# Designing a nanobody against an archaeal KH type-2 domain-containing protein

The target is a KH type-2 domain-containing protein from Archaea.

Target sequence: MDRTLDMKFIRYINLFERITRVRTQHCFSYNAAVVFLVNKSEIARAIGESGKNIKKISQILEKKVKIIPCPSGPEDIHKFISDITYPIKFKSIGLKDDCLTINAGMQSRAALIGRDKLRLNEMKEILQQYFGIKELKIA

Starting nanobody, numbered sequentially rather than by an antibody scheme: QLQLVESGGGLVQAGGSMRLSCAASGTPRIVYMGWHRQAPGKQRELVAKILGDLTSYDDSVKGRFTISRDNTKNTVYLQMNSLKVEDTAVYYCAARPFGPNGKYYWGQGTQVTVSS

Predicted complex (target, then binder):
Amino acid sequence: MDRTLDMKFIRYINLFERITRVRTQHCFSYNAAVVFLVNKSEIARAIGESGKNIKKISQILEKKVKIIPCPSGPEDIHKFISDITYPIKFKSIGLKDDCLTINAGMQSRAALIGRDKLRLNEMKEILQQYFGIKELKIA
Amino acid sequence: QLQLVESGGGLVQAGGSMRLSCAASGTPRIVYMGWHRQAPGKQRELVAKILGDLTSYDDSVKGRFTISRDNTKNTVYLQMNSLKVEDTAVYYCAARPFGPNGKYYWGQGTQVTVSS
């Protein structure tokens, strides 16, 4: 759960680094897009002039591509989630007993949960793997 | 490698106050910092944690303990007020780096003893 997922993302990372000449060790999927994390100082280089790198990667992968800054510390969790969910917005986040709550409001809640809870489960996995958050709710 | 250095423990009378500090040094992007404690004969339990501006407390310390962070020093603090004998424990700082398969790093612990 497994080696197939690892091999796919390794191939994505190799393609990304070949095209952008920017290193990343962090790649995951969200909302049918592939998300690459890079150091903030390298975002512009990774995107390329007029978005040429992101467009080329997207064309080869046949997927939407996002390039977002890698979090520097825990203070970046709100921005990290916001960058992943963009253009879907939310009001705030809260934490109680290892459960993170995204306060979305009526118009965004369904979008953040997604059909069959797909987006909710994707975000839960990302936050669990990268931040160690055990539970996620969208309110 | 992530290393955690705790300070501030000792003996205090019930009703008193004490401040613990934990400085993190070494490698990268720490996304979790928190305090746990272990009383004699009990399992280690979460006391307080901080994730950005978000804080969480065990019910037994809520209102008495405050966790805070100095982002410029990678240091977390635990201000303990209105201390009770039942707060007697070894207090451990914990931290977790950003990234998949991140593991928790622990300090060596500092003894807090609350006497009546």
């Amino acid at each position: 759960m497994d080696r197939t997922l690892d091999m796919k993302f390794i191939r994505y990372i190799n393609l990304f680094e070949r095209i952008t000449r920017v290193r990343t060790q962090h790649c995951f999927s969200y909302n049918a897009a592939v998300v690459f994390l890079v150091n903030k100082s390298e975002i512009a280089r990774a995107i390329g002039e007029s978005g040429k790198n992101i467009k080329k990667i997207s064309q080869i992968l046949e997927k939407k591509v996002k390039i977002i800054p890698c979090p520097s510390g825990p203070e970046d969790i709100h921005k990290f989630i916001s960058d992943i969910t963009y253009p879907i917005k939310f009001k705030s986040i809260g934490l109680k007993d290892d459960c993170l709550t995204i306060n979305a409001g009526m118009q965004s809640r369904a979008a953040l949960i997604g059909r069959d809870k797909l987006r909710l489960n994707e975000m839960k996995e990302i936050l669990q793997q990268y931040f160690g958050i055990k539970e996620l709710k969208i309110a | 490698q992530l290393q955690l250095v705790e300070s501030g423990g000792g003996l205090v009378q019930a009703g008193g106050s004490m401040r613990l500090s934990c400085a993190a040094s070494g490698t990268p992007r720490i996304v979790y910092m928190g305090w746990h404690r272990q009383a004699p004969g009990k399992q280690r339990e979460l006391v307080a944690k901080i994730l950005g501006d978000l804080t969480s407390y065990d019910d037994s310390v809520k209102g008495r303990f405050t966790i805070s962070r100095d982002n410029t020093k990678n240091t977390v603090y635990l201000q303990m007020n209105s201390l009770k004998v039942e707060d007697t424990a070894v207090y451990y700082c914990a931290a977790r780096p950003f990234g998949p398969n991140g593991k928790y790093y622990w300090g060596q612990g500092t003894q807090v003893t609350v006497s009546s």

All structures and binding outcomes described here are computed predictions, not measurements.

## 1. P100N

In the binder's CDR3 loop, P100 rests against target Y130. True or false: compared with the starting design, P100N changes predicted binding very little?

False; predicted binding deteriorates sharply. The binder can no longer be placed reliably, so there are no new contacts to inspect. Proline may both shape the loop and give the tyrosine a nonpolar surface to lean on. The starting design stays.

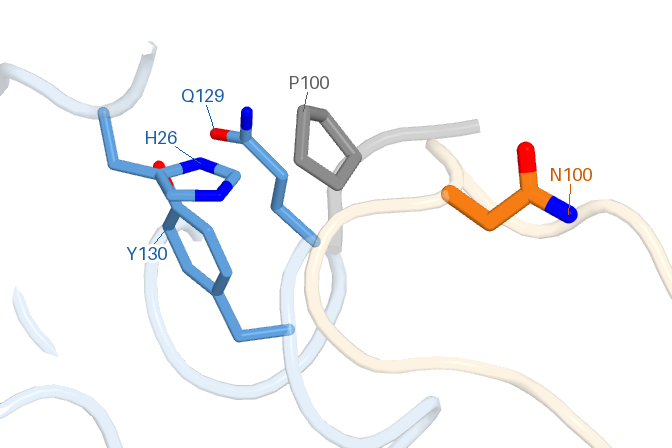
P100N beside target H26, Q129 and Y130, with the old side chain in gray, the new one in orange and target residues in blue. Only one of the repeated predictions is pictured each time, with dashes for its possible hydrogen bonds; some don't hold up in repeat predictions, and the text doesn't count them.

## 2. I30M

Binder I30, in CDR1, only grazes target S72, G73 and P74. If the binder carried I30M, would its predicted binding get stronger?

No, it would stay about the same. Methionine just brushes target P74. Binder N71 gains contact with that proline, while binder R29 loses a hydrogen bond to target N39 and binder R69 loses a salt bridge to target E75. Position 30 seems too peripheral for this swap to matter, and the starting design remains.

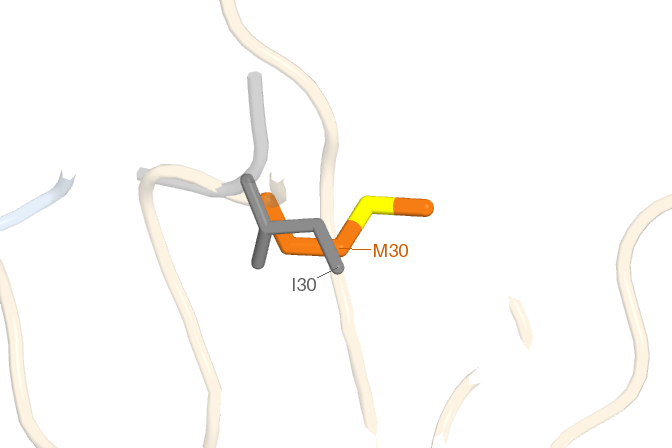
I30M, with no target residue near enough to be drawn.

## 3. V31A

Binder V31, in CDR1, lies against target F131. True or false: V31A would boost the binder's predicted affinity?

True, predicted affinity goes up. Alanine still meets target F131, and its smaller size may let the loops settle differently. Binder R29 trades hydrogen bonds with target N39 and P71 for a salt bridge to E75, and binder R96 gains a hydrogen bond to the target's Q128 backbone, although binder G52 loses one to target P74. V31A is carried forward.

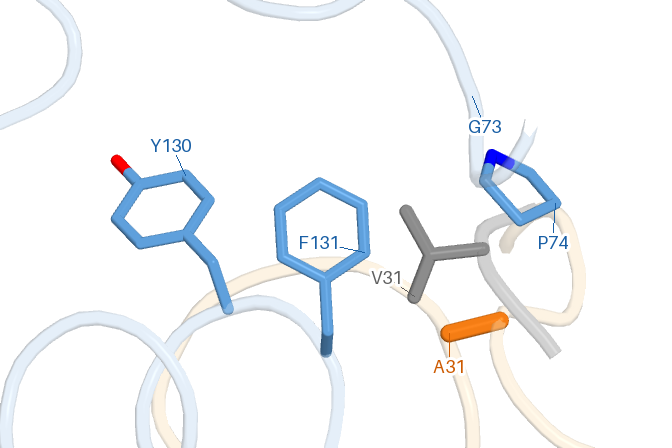
V31A with target G73, P74, Y130 and F131.

## 4. R29S+A31V

In CDR1, binder R29 bonds to the target's S72 backbone and pairs with its E75, while binder A31 touches target F131. Is R29S+A31V worth synthesizing if the goal is tighter binding?

No, it is predicted to bind worse than the best design so far. Serine makes neither of arginine's bonds. Valine still meets target F131, but binder L51 loses contact with that ring. Undoing the helpful V31A probably contributes, and serine's share is uncertain. Neither mutation is kept.

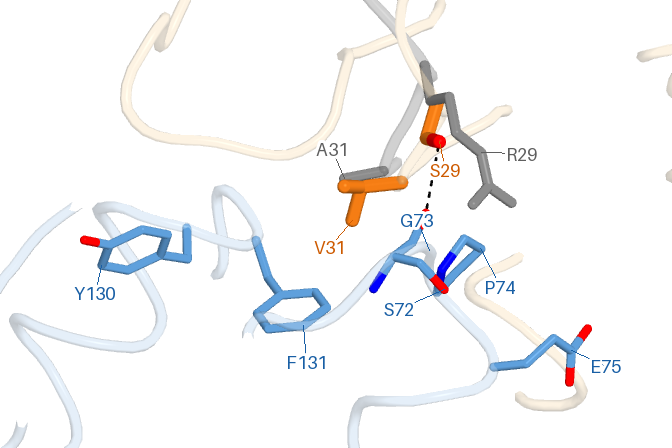
R29S+A31V with target S72 through E75, Y130 and F131.

## 5. A31L+N101F

Binder A31 contacts target F131, and binder N101, in CDR3, skims target D2 and Q129. True or false: compared with the best design so far, A31L+N101F changes predicted binding very little?

False; predicted binding deteriorates. Leucine reaches target G73 and P74 as well as F131, while phenylalanine hardly meets target Q129. Binder R29 loses its salt bridge, and binder R96 its bond to target Q128. Bulk at position 31 may displace its neighbours, though either mutation could be responsible. Both are dropped.

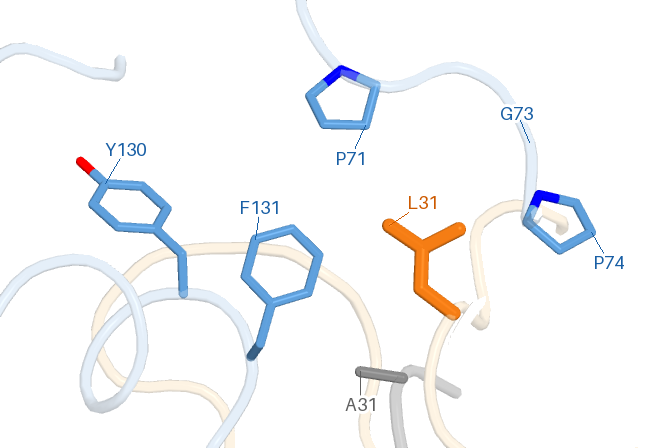
A31L with target P71, G73, P74, Y130 and F131.

## 6. R29F+G52E

Binder R29 bonds to target S72 and E75, and binder G52, in CDR2, lightly touches target P74 and E75. If the binder carried R29F+G52E, would its predicted binding get stronger?

No, it would weaken greatly, and no dependable model of the complex emerges. The pair removes a positive charge and adds a negative one near target E75, so repulsion is plausible, as is crowding. The two effects cannot be separated, and neither mutation is kept.

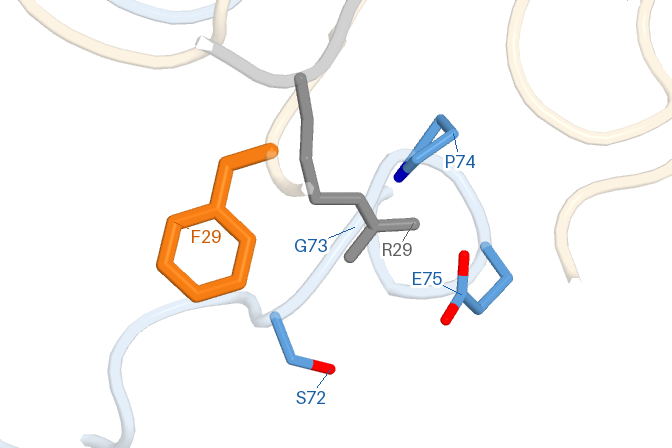
R29F with target S72, G73, P74 and E75.

## 7. G99P

Binder G99, in CDR3, shares a backbone-to-backbone hydrogen bond with target Y130. True or false: G99P would raise predicted affinity?

False; predicted affinity goes down. That bond disappears, proline only brushes target R3, and binder R96 exchanges its bonds to the target's Q128 and Q129 backbone for one to G132. Proline has no backbone NH and cannot bend as glycine does, which probably spoils the match between the chains. Glycine stays.

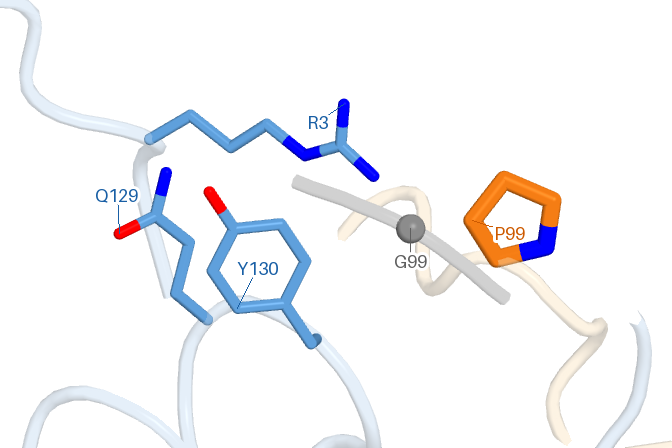
G99P with target R3, Q129 and Y130.

## 8. K49S

Binder K49, in CDR2, lies against target D98 and forms a salt bridge with it. Is K49S worth making for tighter binding?

No, it is expected to bind worse. Serine hydrogen-bonds to target D98, but a short, neutral side chain is probably a poor substitute for lysine's charge beside this acidic loop. Binder F98 also loses contact with target S72. Lysine is retained.

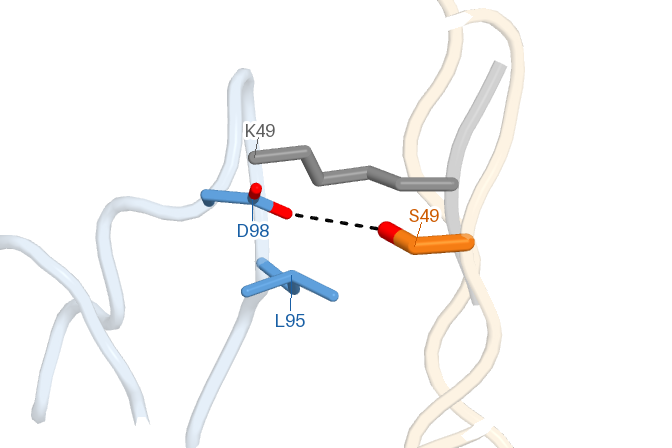
K49S with target L95 and D98.

## 9. Y32N+T55I

Binder Y32, in CDR1, leans on target I133, and binder T55, in CDR2, grazes target L95. True or false: Y32N+T55I leaves predicted binding close to that of the best design so far?

False; predicted binding improves. Asparagine hydrogen-bonds to the target's F131 backbone, while isoleucine still only grazes target L95. Binder L46 gains contact with target D98, and binder R29 loses its salt bridge. The new hydrogen bond is a plausible cause, but neither mutation is tested alone. Both are carried forward.

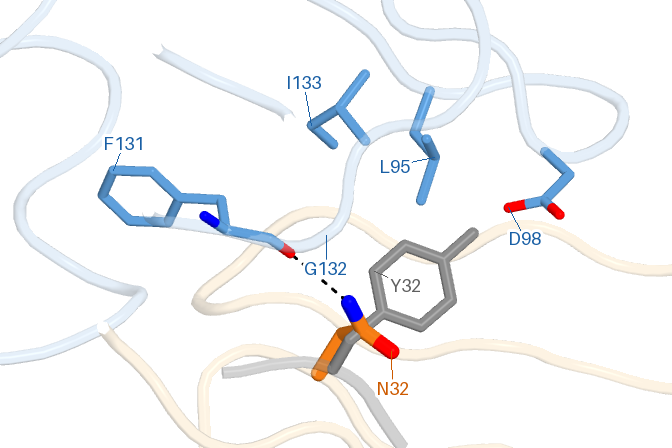
Y32N with target L95, D98, F131, G132 and I133.

## 10. S56D

Binder S56, in CDR2, touches target L95 and hydrogen-bonds to the target's D97 backbone. With S56D, would predicted binding get stronger?

No, it would stay about level. Aspartate adds contact with target K96 and D97 and a bond to the target's D98 backbone, while binder D59 pairs with target K96. However, the new negative charge sits near target D97, which may cancel those gains. Serine stays.

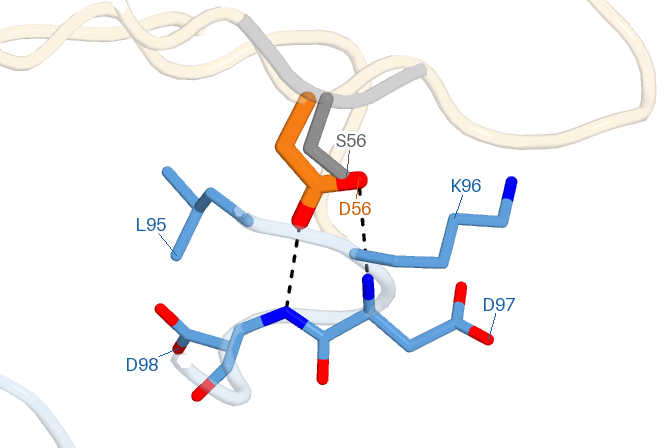
S56D with target L95, K96, D97 and D98.

## 11. P100H

Binder P100 now rests against both H26 and Y130 of the target. True or false: P100H would boost predicted affinity?

False; predicted affinity falls steeply. Histidine gives up both contacts and barely reaches target Q129. Since asparagine also fares badly here, proline's compact ring and constrained backbone seem hard to replace. Proline is kept.

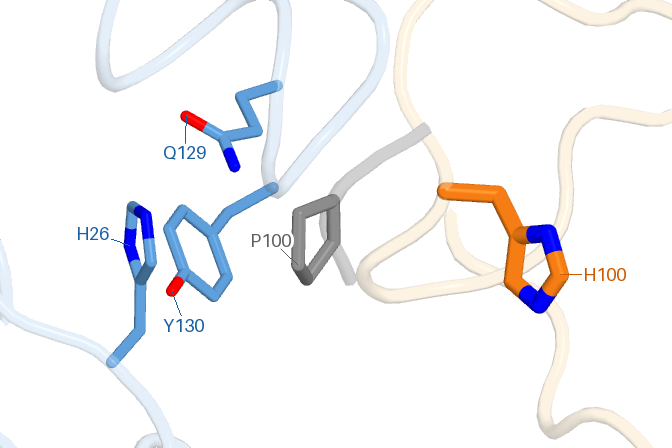
P100H with target H26, Q129 and Y130.

## 12. R29L+G99I

Binder R29 touches target S72 and bonds to its backbone, while binder G99 bonds to the backbone of target Y130. Is R29L+G99I worth synthesizing for a tighter grip?

No, it is predicted to bind worse. Leucine settles against target P74, and isoleucine only skims target Q129. Target Y130 loses both the backbone bond and its contact with binder F98, although binder N101 gains a bond to target Q129. The result fits a need for glycine at position 99, as in design 7, without isolating it. Both mutations are dropped.

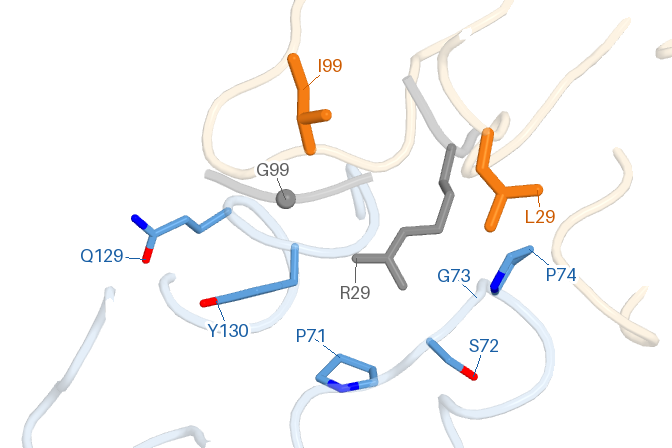
R29L+G99I with target P71 through P74, Q129 and Y130.

## 13. F98K

Binder F98, in CDR3, nestles among target P71, G73, Y130 and F131. True or false: compared with the best design so far, F98K makes little difference to predicted binding?

False; predicted binding deteriorates severely, and the binder's position becomes uncertain. The likely reason is that a flexible, charged side chain replaces an aromatic ring in a largely nonpolar patch, where burying a charge is costly. Phenylalanine stays.

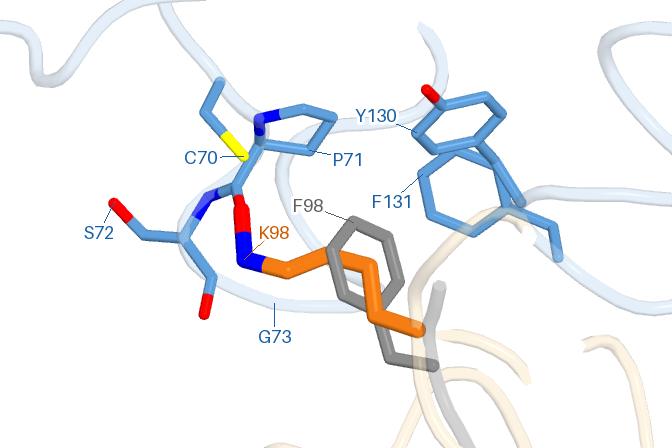
F98K with target C70 through G73, Y130 and F131.

## 14. R96I

Binder R96, in CDR3, bonds to the backbone of target Q128 and Q129 and touches target G132, but lies near the target's positively charged R3. If the binder carried R96I, would its predicted binding get stronger?

No, it would weaken instead. Isoleucine keeps the contact with target G132 and removes the like-charge pairing, but its side chain cannot form hydrogen bonds. Arginine's bonds apparently outweigh any repulsion, and it is retained.

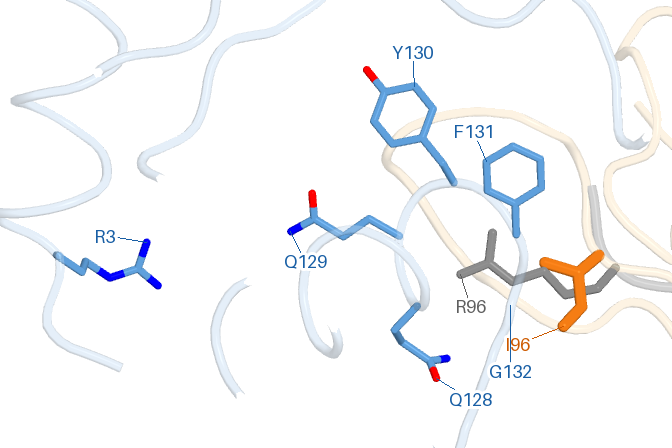
R96I with target R3 and Q128 through G132.

## 15. G52A

Binder G52 makes only glancing contact with target P74 and E75. True or false: G52A would increase predicted affinity?

True, predicted affinity goes up. Alanine sits against target P74, probably filling a small gap with its methyl group. Binder F98 also gains contact with target S72 and P74, and binder R96 with target F131, though binder L51 leaves target I133. G52A is carried forward.

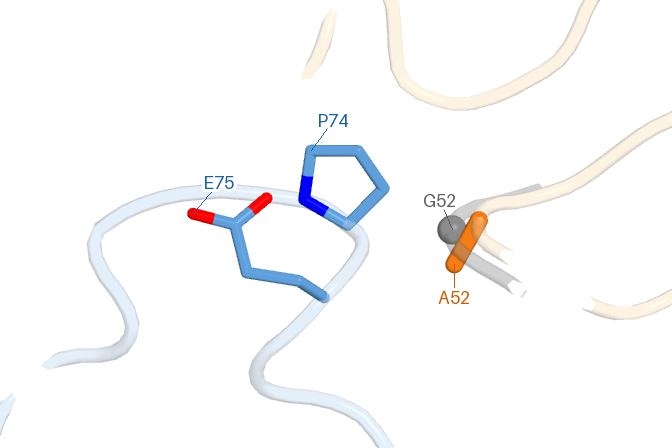
G52A with target P74 and E75.

## 16. F98W

Binder F98 now contacts target P71 through P74, Y130 and F131. Is F98W worth synthesizing if the goal is tighter binding?

No, it is expected to bind worse. Tryptophan touches the same target residues, so the contacts do not explain the loss. Its larger ring may simply fit less comfortably. Phenylalanine remains.

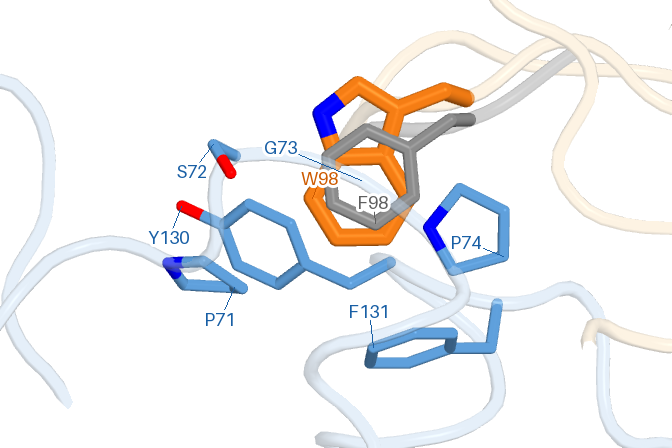
F98W with target P71 through P74, Y130 and F131.

## 17. N101G

Binder N101 just brushes target Q129. True or false: compared with the best design so far, N101G changes predicted binding very little?

False; predicted binding improves. Glycine brushes the same residue, and the contacts offer no explanation. One possibility is that its flexible backbone eases strain in the CDR3 loop. N101G is carried forward.

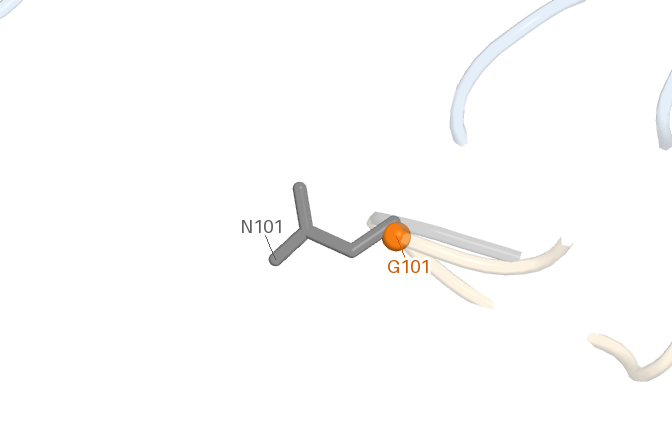
N101G, with no target residue near enough to be drawn.

## 18. R29I+P97A

Binder R29 bonds to the target's S72 backbone, while binder P97, in CDR3, has no consistent target contact. If the binder carried R29I+P97A, would its predicted binding get stronger?

Yes, it would. Isoleucine gives up the hydrogen bond and only skims target S72, G73 and P74, and alanine makes no steady contact. Target E75, however, gains contact with binder A52 and a salt bridge with binder R69, although binder D59 moves near the like-charged target D97. The benefit may come indirectly from how the loops settle, and neither mutation can take sole credit. Both are kept.

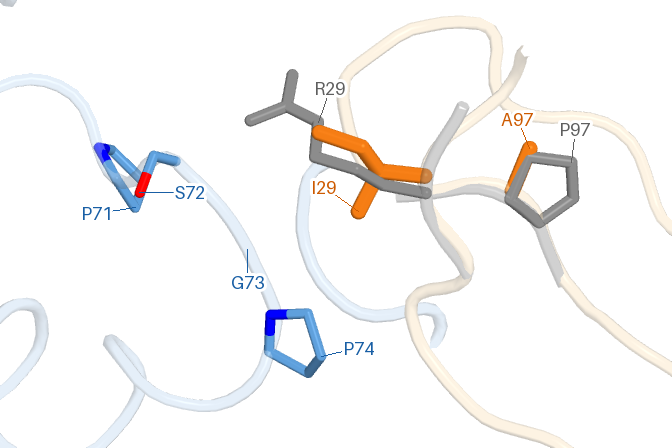
R29I+P97A with target P71, S72, G73 and P74.

## What this target wants from a binder

Design 18 is the best overall. It carries R29I+V31A+Y32N+G52A+T55I+P97A+N101G, has a confidently modelled interface, and is predicted to bind far better than the starting design.

Final sequence: QLQLVESGGGLVQAGGSMRLSCAASGTPIIANMGWHRQAPGKQRELVAKILADLISYDDSVKGRFTISRDNTKNTVYLQMNSLKVEDTAVYYCAARAFGPGGKYYWGQGTQVTVSS

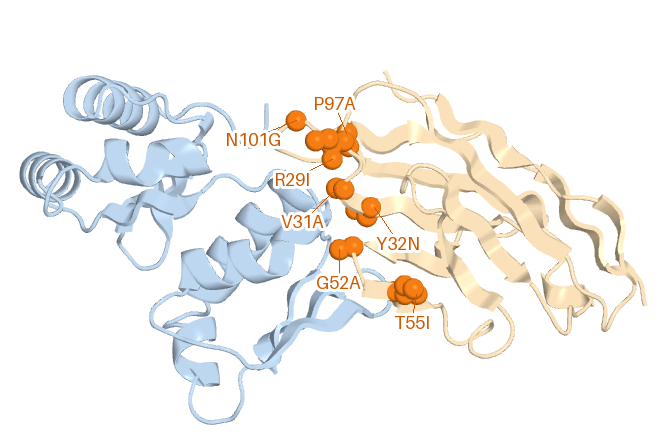
The whole final complex, with the target in pale blue, the binder in pale orange and side chains that differ from the start as orange spheres.

The predictions favor a CDR3 that fits closely around target Q128 through G132. On the binder, that means arginine at 96 for hydrogen bonds to the target's backbone, phenylalanine at 98 for the nonpolar patch, glycine at 99 to pair backbones and proline at 100 against target Y130. Glycine at binder position 101 also helps, for reasons the contacts do not show.

Nearby, the predictions favor small side chains, with binder A31 against target F131 and binder A52 against target P74. Positive charges meet the target's acids: binder K49 pairs with target D98, and binder R69 with target E75. Binder L51 and L54, neither of them varied, cover target I77 and I93 through L95. Binder I29, N32, I55 and A97 arrive only in paired mutations, so their separate value is unknown.

The largest predicted losses come from replacing binder P100, putting lysine at 98, or combining R29F+G52E. The predictions also argue against enlarging binder positions 31 or 98, replacing its G99, or giving up the polar interactions of its K49 and R96.